Biochemist: What is the target, and where does the binder sit on it?

Structural biologist: It is the ubiquitin-like domain of the human E3 ubiquitin-protein ligase UHRF2. The site spans a face of its beta sheet and the neighbouring loops, which an 85-residue minibinder covers with its first and fourth helices. All the structures and binding outcomes we discuss are computed rather than measured.

Biochemist: The target sequence is: MWIQVRTIDGSKTCTIEDVSRKATIEELRERVWALFDVRPECQRLFYRGKQLENGYTLFDYDVGLNDIIQLLVRPDPD

The starting binder is: SNHRKHKIALALFDIIEEFVVIKMIREQAGEEEENEEEEKEVARLLEEAKRTGSPRTLRRLRRVLRRGPTYRMILLIIKAIKSLD

This is the structural model for those sequences.
């Protein structure tokens, strides 16, 4: 399926193609890193008022085709 | 000073992370309200926080956000973080 990731302020949106609903949040973070150049530990991901946590899948959060996941980028500590 | 700016940016990020979920829930419930006075207060507090990094200023910012974070407040904080980074 296809999903979108969008920064909270709307400044950047990328489409993630060929993603399974069984994909883990960790796998999603790797795809986001490739597209946004933001390391996984600096990513905060949100869907429908819930923060997406490692150890769960997109299916667990009911993420579907053409849904938008919001990204908040943490500044690097150094 | 670059180190100090980073510490302020991280402190502002901790605040915004706390309130993003609340804003999303309010938006879904259709509880958006005009809040021009509080949005101006957030802007003022952000300018003070960028200048001083004062814990008192950060506490005041949290207090305003607890009354109801708006999308514009979130955008103002993100803009402040980016200006420090």
């Amino acid at each position: 399926m296809w999903i979108q990731v969008r920064t909270i302020d709307g400044s950047k949106t990328c489409t993630i193609e060929d993603v399974s609903r069984k994909a883990t949040i960790e796998e999603l973070r790797e795809r986001v890193w490739a597209l946004f150049d933001v390391r996984p530990e600096c990513q905060r991901l949100f869907y429908r008022g819930k923060q997406l946590e490692n150890g769960y899948t997109l299916f667990d959060y009911d993420v579907g085709l053409n849904d938008i996941i919001q990204l908040l980028v943490r500044p690097d500590p150094d | 000073s670059n180190h100090r700016k980073h510490k302020i940016a991280l402190a502002l990020f901790d605040i915004i992370e706390e309130f993003v979920v609340i804003k999303m829930i309010r938006e879904q419930a259709g509880e958006e309200e005009e809040n021009e006075e509080e949005e101006k207060e957030v802007a003022r507090l952000l300018e003070e926080a960028k200048r001083t990094g004062s814990p008192r200023t950060l506490r005041r910012l949290r207090r305003v956000l607890r009354r109801g974070p708006t999308y514009r407040m979130i955008l103002l904080i993100i803009k402040a973080i980016k200006s420090l980074d």

What does the substitution M24S do?

Structural biologist: Predicted affinity falls. Met24, in the binder's first helix, lies against the target's Phe46, Gly49 and Gln70. Serine trades that packing for a hydrogen bond to the Gly49 backbone, which apparently cannot make up for losing a long, nonpolar side chain beside an aromatic ring.

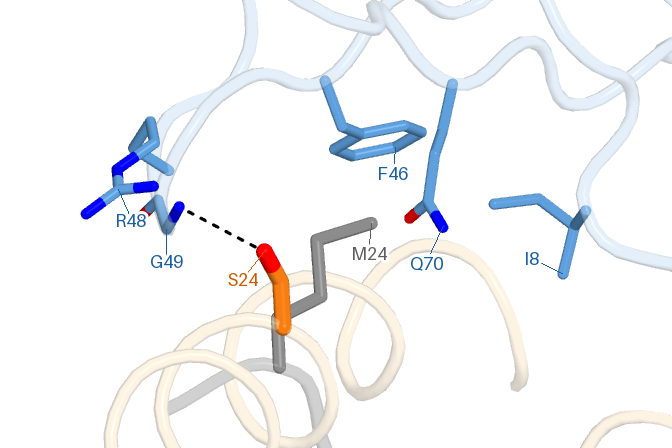
M24S near the target's Phe46, Gly49 and Gln70, with the old side chain in gray, the new one in orange and target residues in blue. In every panel, a dashed line is a polar contact in that particular model; the text follows the consensus of the predictions, so the two can differ.

Biochemist: How about E17A, in the same helix?

Structural biologist: It brings a large fall in predicted affinity. The binder's Glu17 rests against the target's Arg44 and forms a salt bridge with it. Alanine, short and uncharged, only grazes Arg44, Phe46 and Leu72. Some contacts shift elsewhere too, but the lost charge pair is the likeliest cause.

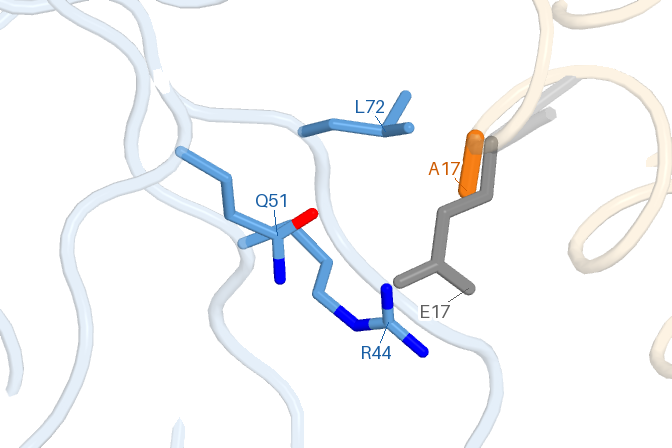
E17A beside the target's Arg44, Gln51 and Leu72.

Biochemist: What happens with I81Y, in the fourth helix?

Structural biologist: Predicted affinity falls relative to the start. The binder's Ile81 sits against the target's Pro75. Tyrosine keeps that contact and adds a hydrogen bond to the target's Val73 backbone, but the binder's Ile78 loses touch with the target's Asp9. The bulkier ring may disturb how this helix settles.

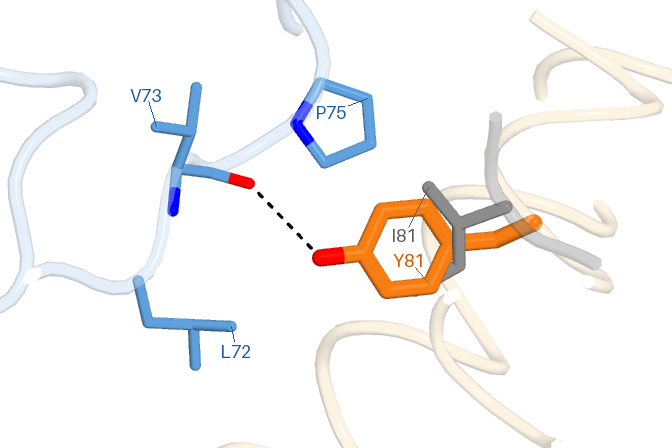
I81Y with the target's Leu72, Val73 and Pro75.

Biochemist: And V21I, back in the first helix?

Structural biologist: Predicted affinity is about the same, so the starting design remains the current lead. Valine and isoleucine both meet the target's Phe46. Both are branched and nonpolar, and the extra carbon seems to add little.

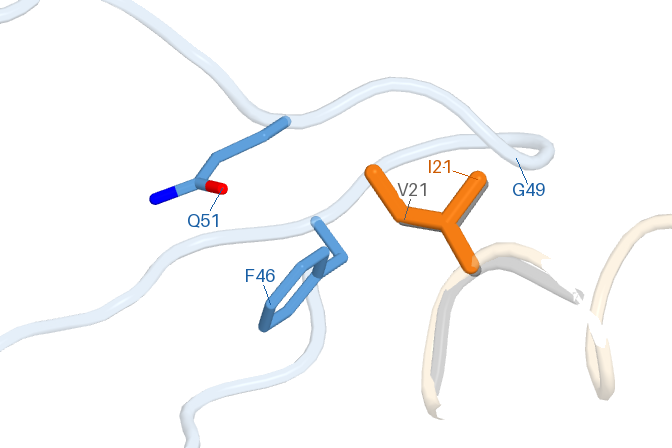
V21I near the target's Phe46, Gly49 and Gln51.

Biochemist: What does D85Q do at the binder's C-terminus?

Structural biologist: Predicted affinity rises slightly, and this design becomes the current lead. The binder's Asp85, outside the helices, has no consistent contact with the target, whereas glutamine reaches the target's Pro75. A neutral amide may be easier to place against a proline ring than a carboxylate, which prefers to stay in water.

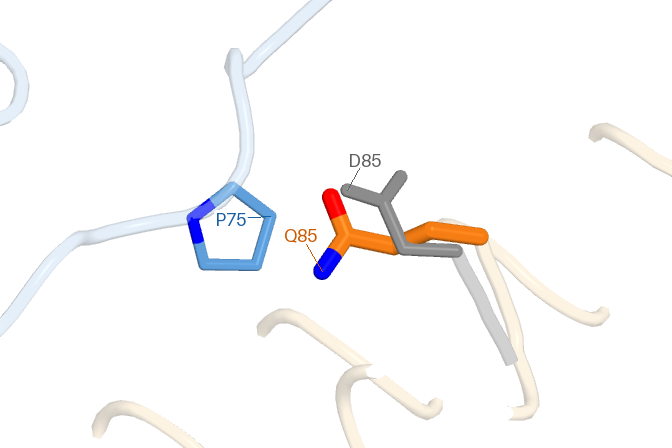
D85Q beside the target's Pro75.

Biochemist: On that background, how does A9F/L75R fare?

Structural biologist: Predicted affinity falls sharply. In the first helix, Ala9 only brushes the target's Pro75, while phenylalanine presses against Pro75 and Pro77. In the fourth, arginine lies against the target's Asp9, as Leu75 does. Meanwhile, the binder's His6 loses its contacts with the target's Pro75 and Asp76. The new ring might crowd His6 aside, or the new charge might be poorly accommodated, but with both substitutions present neither can be singled out.

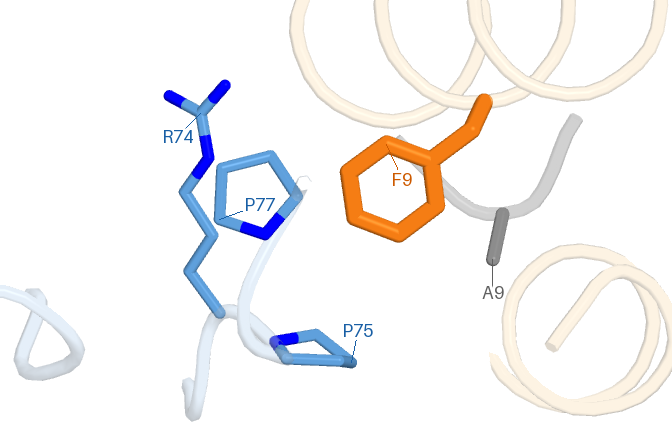
A9F with the target's Arg74, Pro75 and Pro77.

Biochemist: What about H6R, early in the first helix?

Structural biologist: There is little change in predicted affinity, and the current lead stands. His6 lies along the target's Pro75, Asp76 and Pro77 and hydrogen-bonds to the Asp76 backbone. Arginine keeps that bond and the Pro77 contact, while the binder's Ala9 settles against Pro75. The two arrangements appear roughly equivalent.

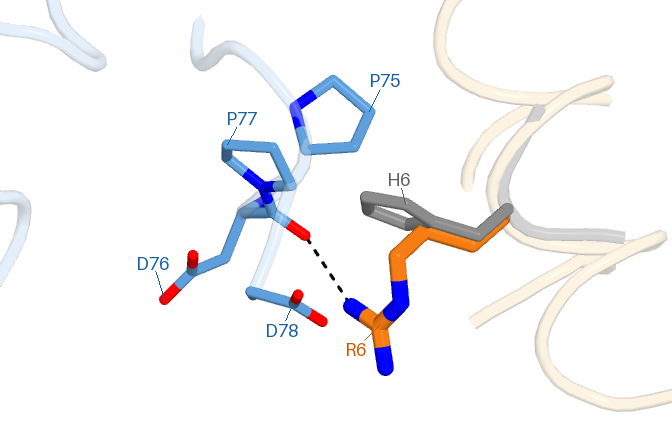
H6R alongside the target's Pro75, Asp76, Pro77 and Asp78.

Biochemist: How does E17D compare with the current lead?

Structural biologist: Predicted affinity falls a long way. Aspartate still forms a salt bridge with the target's Arg44, but it is a carbon shorter and no longer packs along that side chain. The binder's His6 and Met24 also lose contacts. Taken with E17A, this suggests that the position needs glutamate's reach as well as its charge.

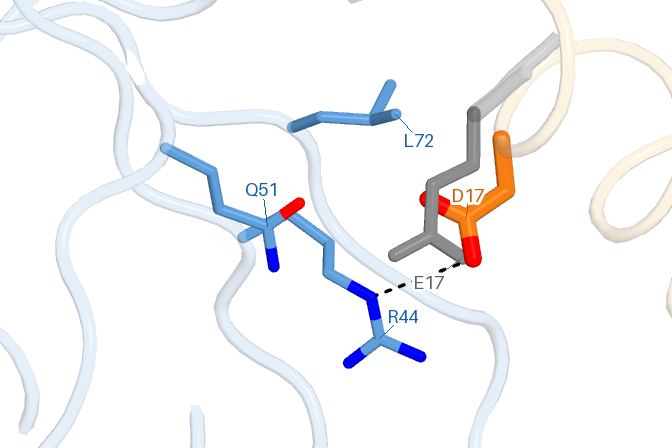
E17D near the target's Arg44, Gln51 and Leu72.

Biochemist: What comes of H6K/I16A, both in the first helix?

Structural biologist: Predicted affinity rises, and the pair joins D85Q in the current lead. Lysine leaves histidine's partners, the target's Pro75 to Pro77, to lie against Asp78 and hydrogen-bond to its backbone. The binder's Ala9 also closes on Pro75. At binder position 16, isoleucine rests on the target's Leu72, which alanine hardly reaches. A positive charge may suit the target's acidic tail, or a smaller residue may let the helix sit more comfortably, but this design cannot tell us which substitution matters.

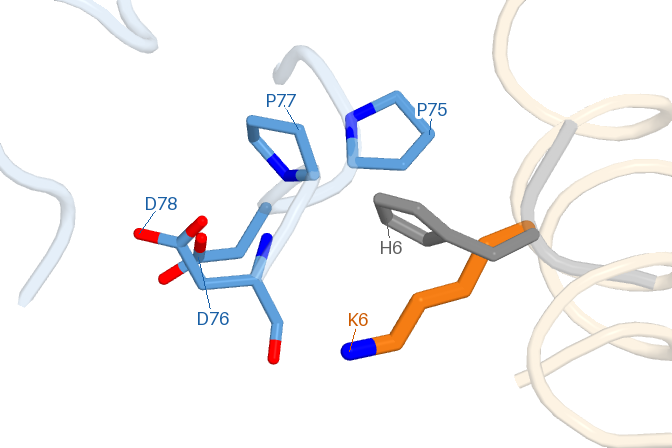
H6K with the target's Pro75, Asp76, Pro77 and Asp78.

Biochemist: And Y71G, in the fourth helix?

Structural biologist: A slight rise in predicted affinity makes this the current lead. The binder's Tyr71 hydrogen-bonds to the backbone of the target's Ile8, while glycine makes no lasting contact. That bond seems dispensable, though the contacts do not explain the gain.

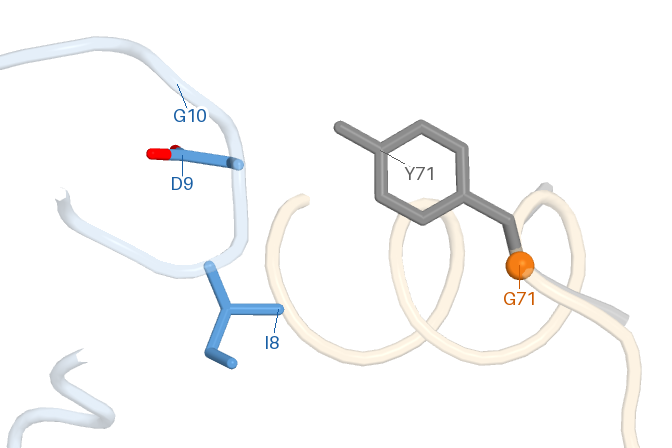
Y71G near the target's Ile8, Asp9 and Gly10.

Biochemist: What does G71R do at that same position?

Structural biologist: Predicted affinity holds about level, so glycine stays. Arginine merely skims the target's Ile8. With neither residue really engaging the target, this position probably contributes little directly.

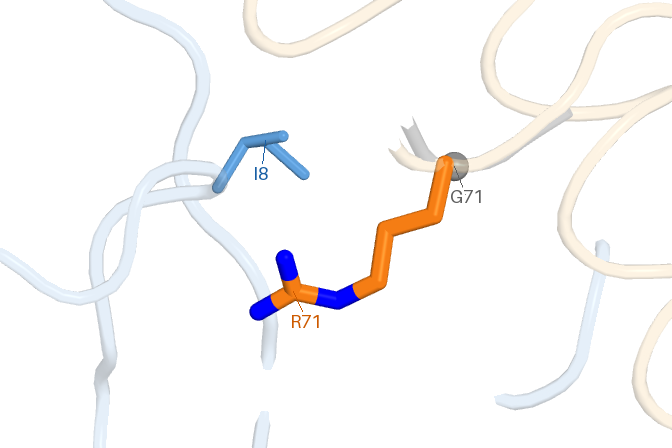
G71R beside the target's Ile8.

Biochemist: How does the design with V21F do?

Structural biologist: Its predicted affinity falls. The binder's Val21 touches the target's Phe46, but phenylalanine finds no stable partner. The binder's Phe13 and Met24 also lose contact with the target's Arg44 and Gly49, respectively, and Glu17 loses a hydrogen bond to the target's Gln51. Although other contacts appear, the ring seems too large for valine's place.

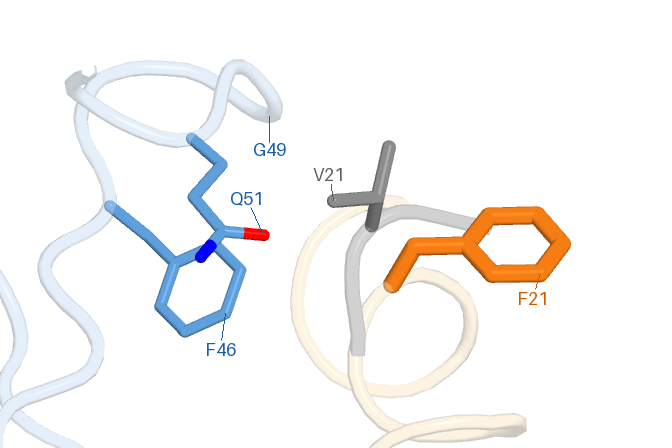
V21F with the target's Phe46, Gly49 and Gln51.

Biochemist: And V21N?

Structural biologist: Here too, predicted affinity falls. Asparagine keeps valine's contact with the target's Phe46 and adds Gly49 and Lys50, so touching more residues is not enough. A polar amide probably pays for shedding water without gaining a hydrogen bond to the target. Together, the substitutions here point to a modestly sized, nonpolar side chain.

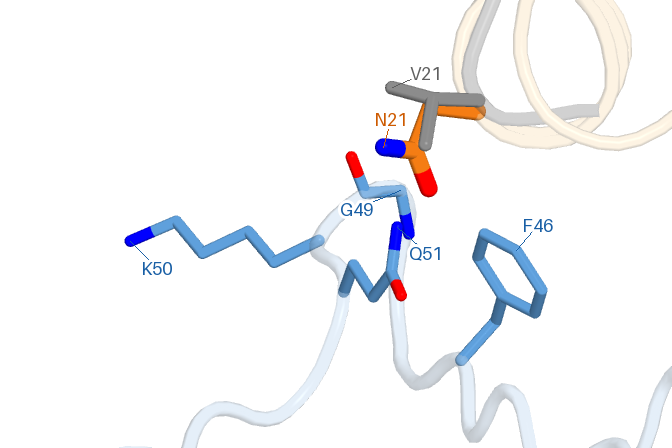
V21N among the target's Phe46, Gly49, Lys50 and Gln51.

Biochemist: What about L75W, in the fourth helix?

Structural biologist: Predicted affinity is essentially unchanged, and the current lead keeps leucine. Both side chains lie against the target's Asp9. The larger ring finds no additional partner, which may be why it makes so little difference.

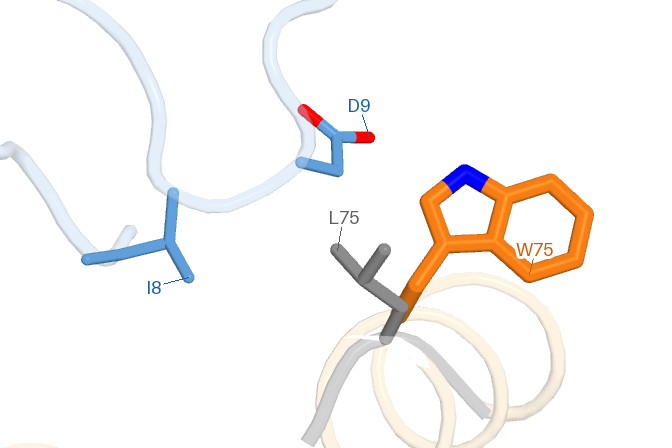
L75W near the target's Ile8 and Asp9.

Biochemist: Which design comes out best overall?

Structural biologist: The one carrying H6K/I16A/Y71G/D85Q. Its predicted affinity is far above that of the start, and its interface is modelled with confidence.

Its sequence is: SNHRKKKIALALFDIAEEFVVIKMIREQAGEEEENEEEEKEVARLLEEAKRTGSPRTLRRLRRVLRRGPTGRMILLIIKAIKSLQ

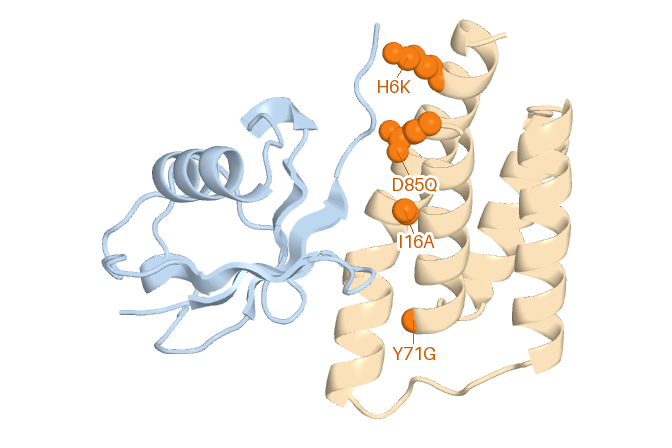
The whole final complex, with the target in pale blue, the binder in pale orange and the side chains that differ from the start as orange spheres.

Biochemist: So what does this target want from a binder?

Structural biologist: The predictions favor a largely nonpolar face supported by salt bridges. On the binder's first helix, the aromatic Phe13 spans the target's Arg44 and Leu72 through Pro75, with Ala9 and Leu10 also against Pro75. The binder's Val20, Val21 and Met24 gather around the target's Phe46, and its Gln28 hydrogen-bonds to the target's Arg48 backbone. From the fourth helix, Leu75, Ile78 and Ile81 together cover the target's Ile8, Asp9, Leu72 and Pro75, while the binder's Lys82 pairs with Asp9. Several of these roles rest on the modelled structure alone.

The clearest preferences are for glutamate at binder position 17, facing the target's Arg44, a compact nonpolar residue such as valine or isoleucine at 21, methionine over serine at 24, and isoleucine over tyrosine at 81. Lys6 and Ala16 are favored as a pair, and Gly71 and Gln85 slightly, though none of these is among the final model's steady contacts. The predictions argue against shortening Glu17 even with its charge intact, placing phenylalanine or asparagine at 21, combining Phe9 with Arg75, and giving up packing on the target's Phe46 for a hydrogen bond.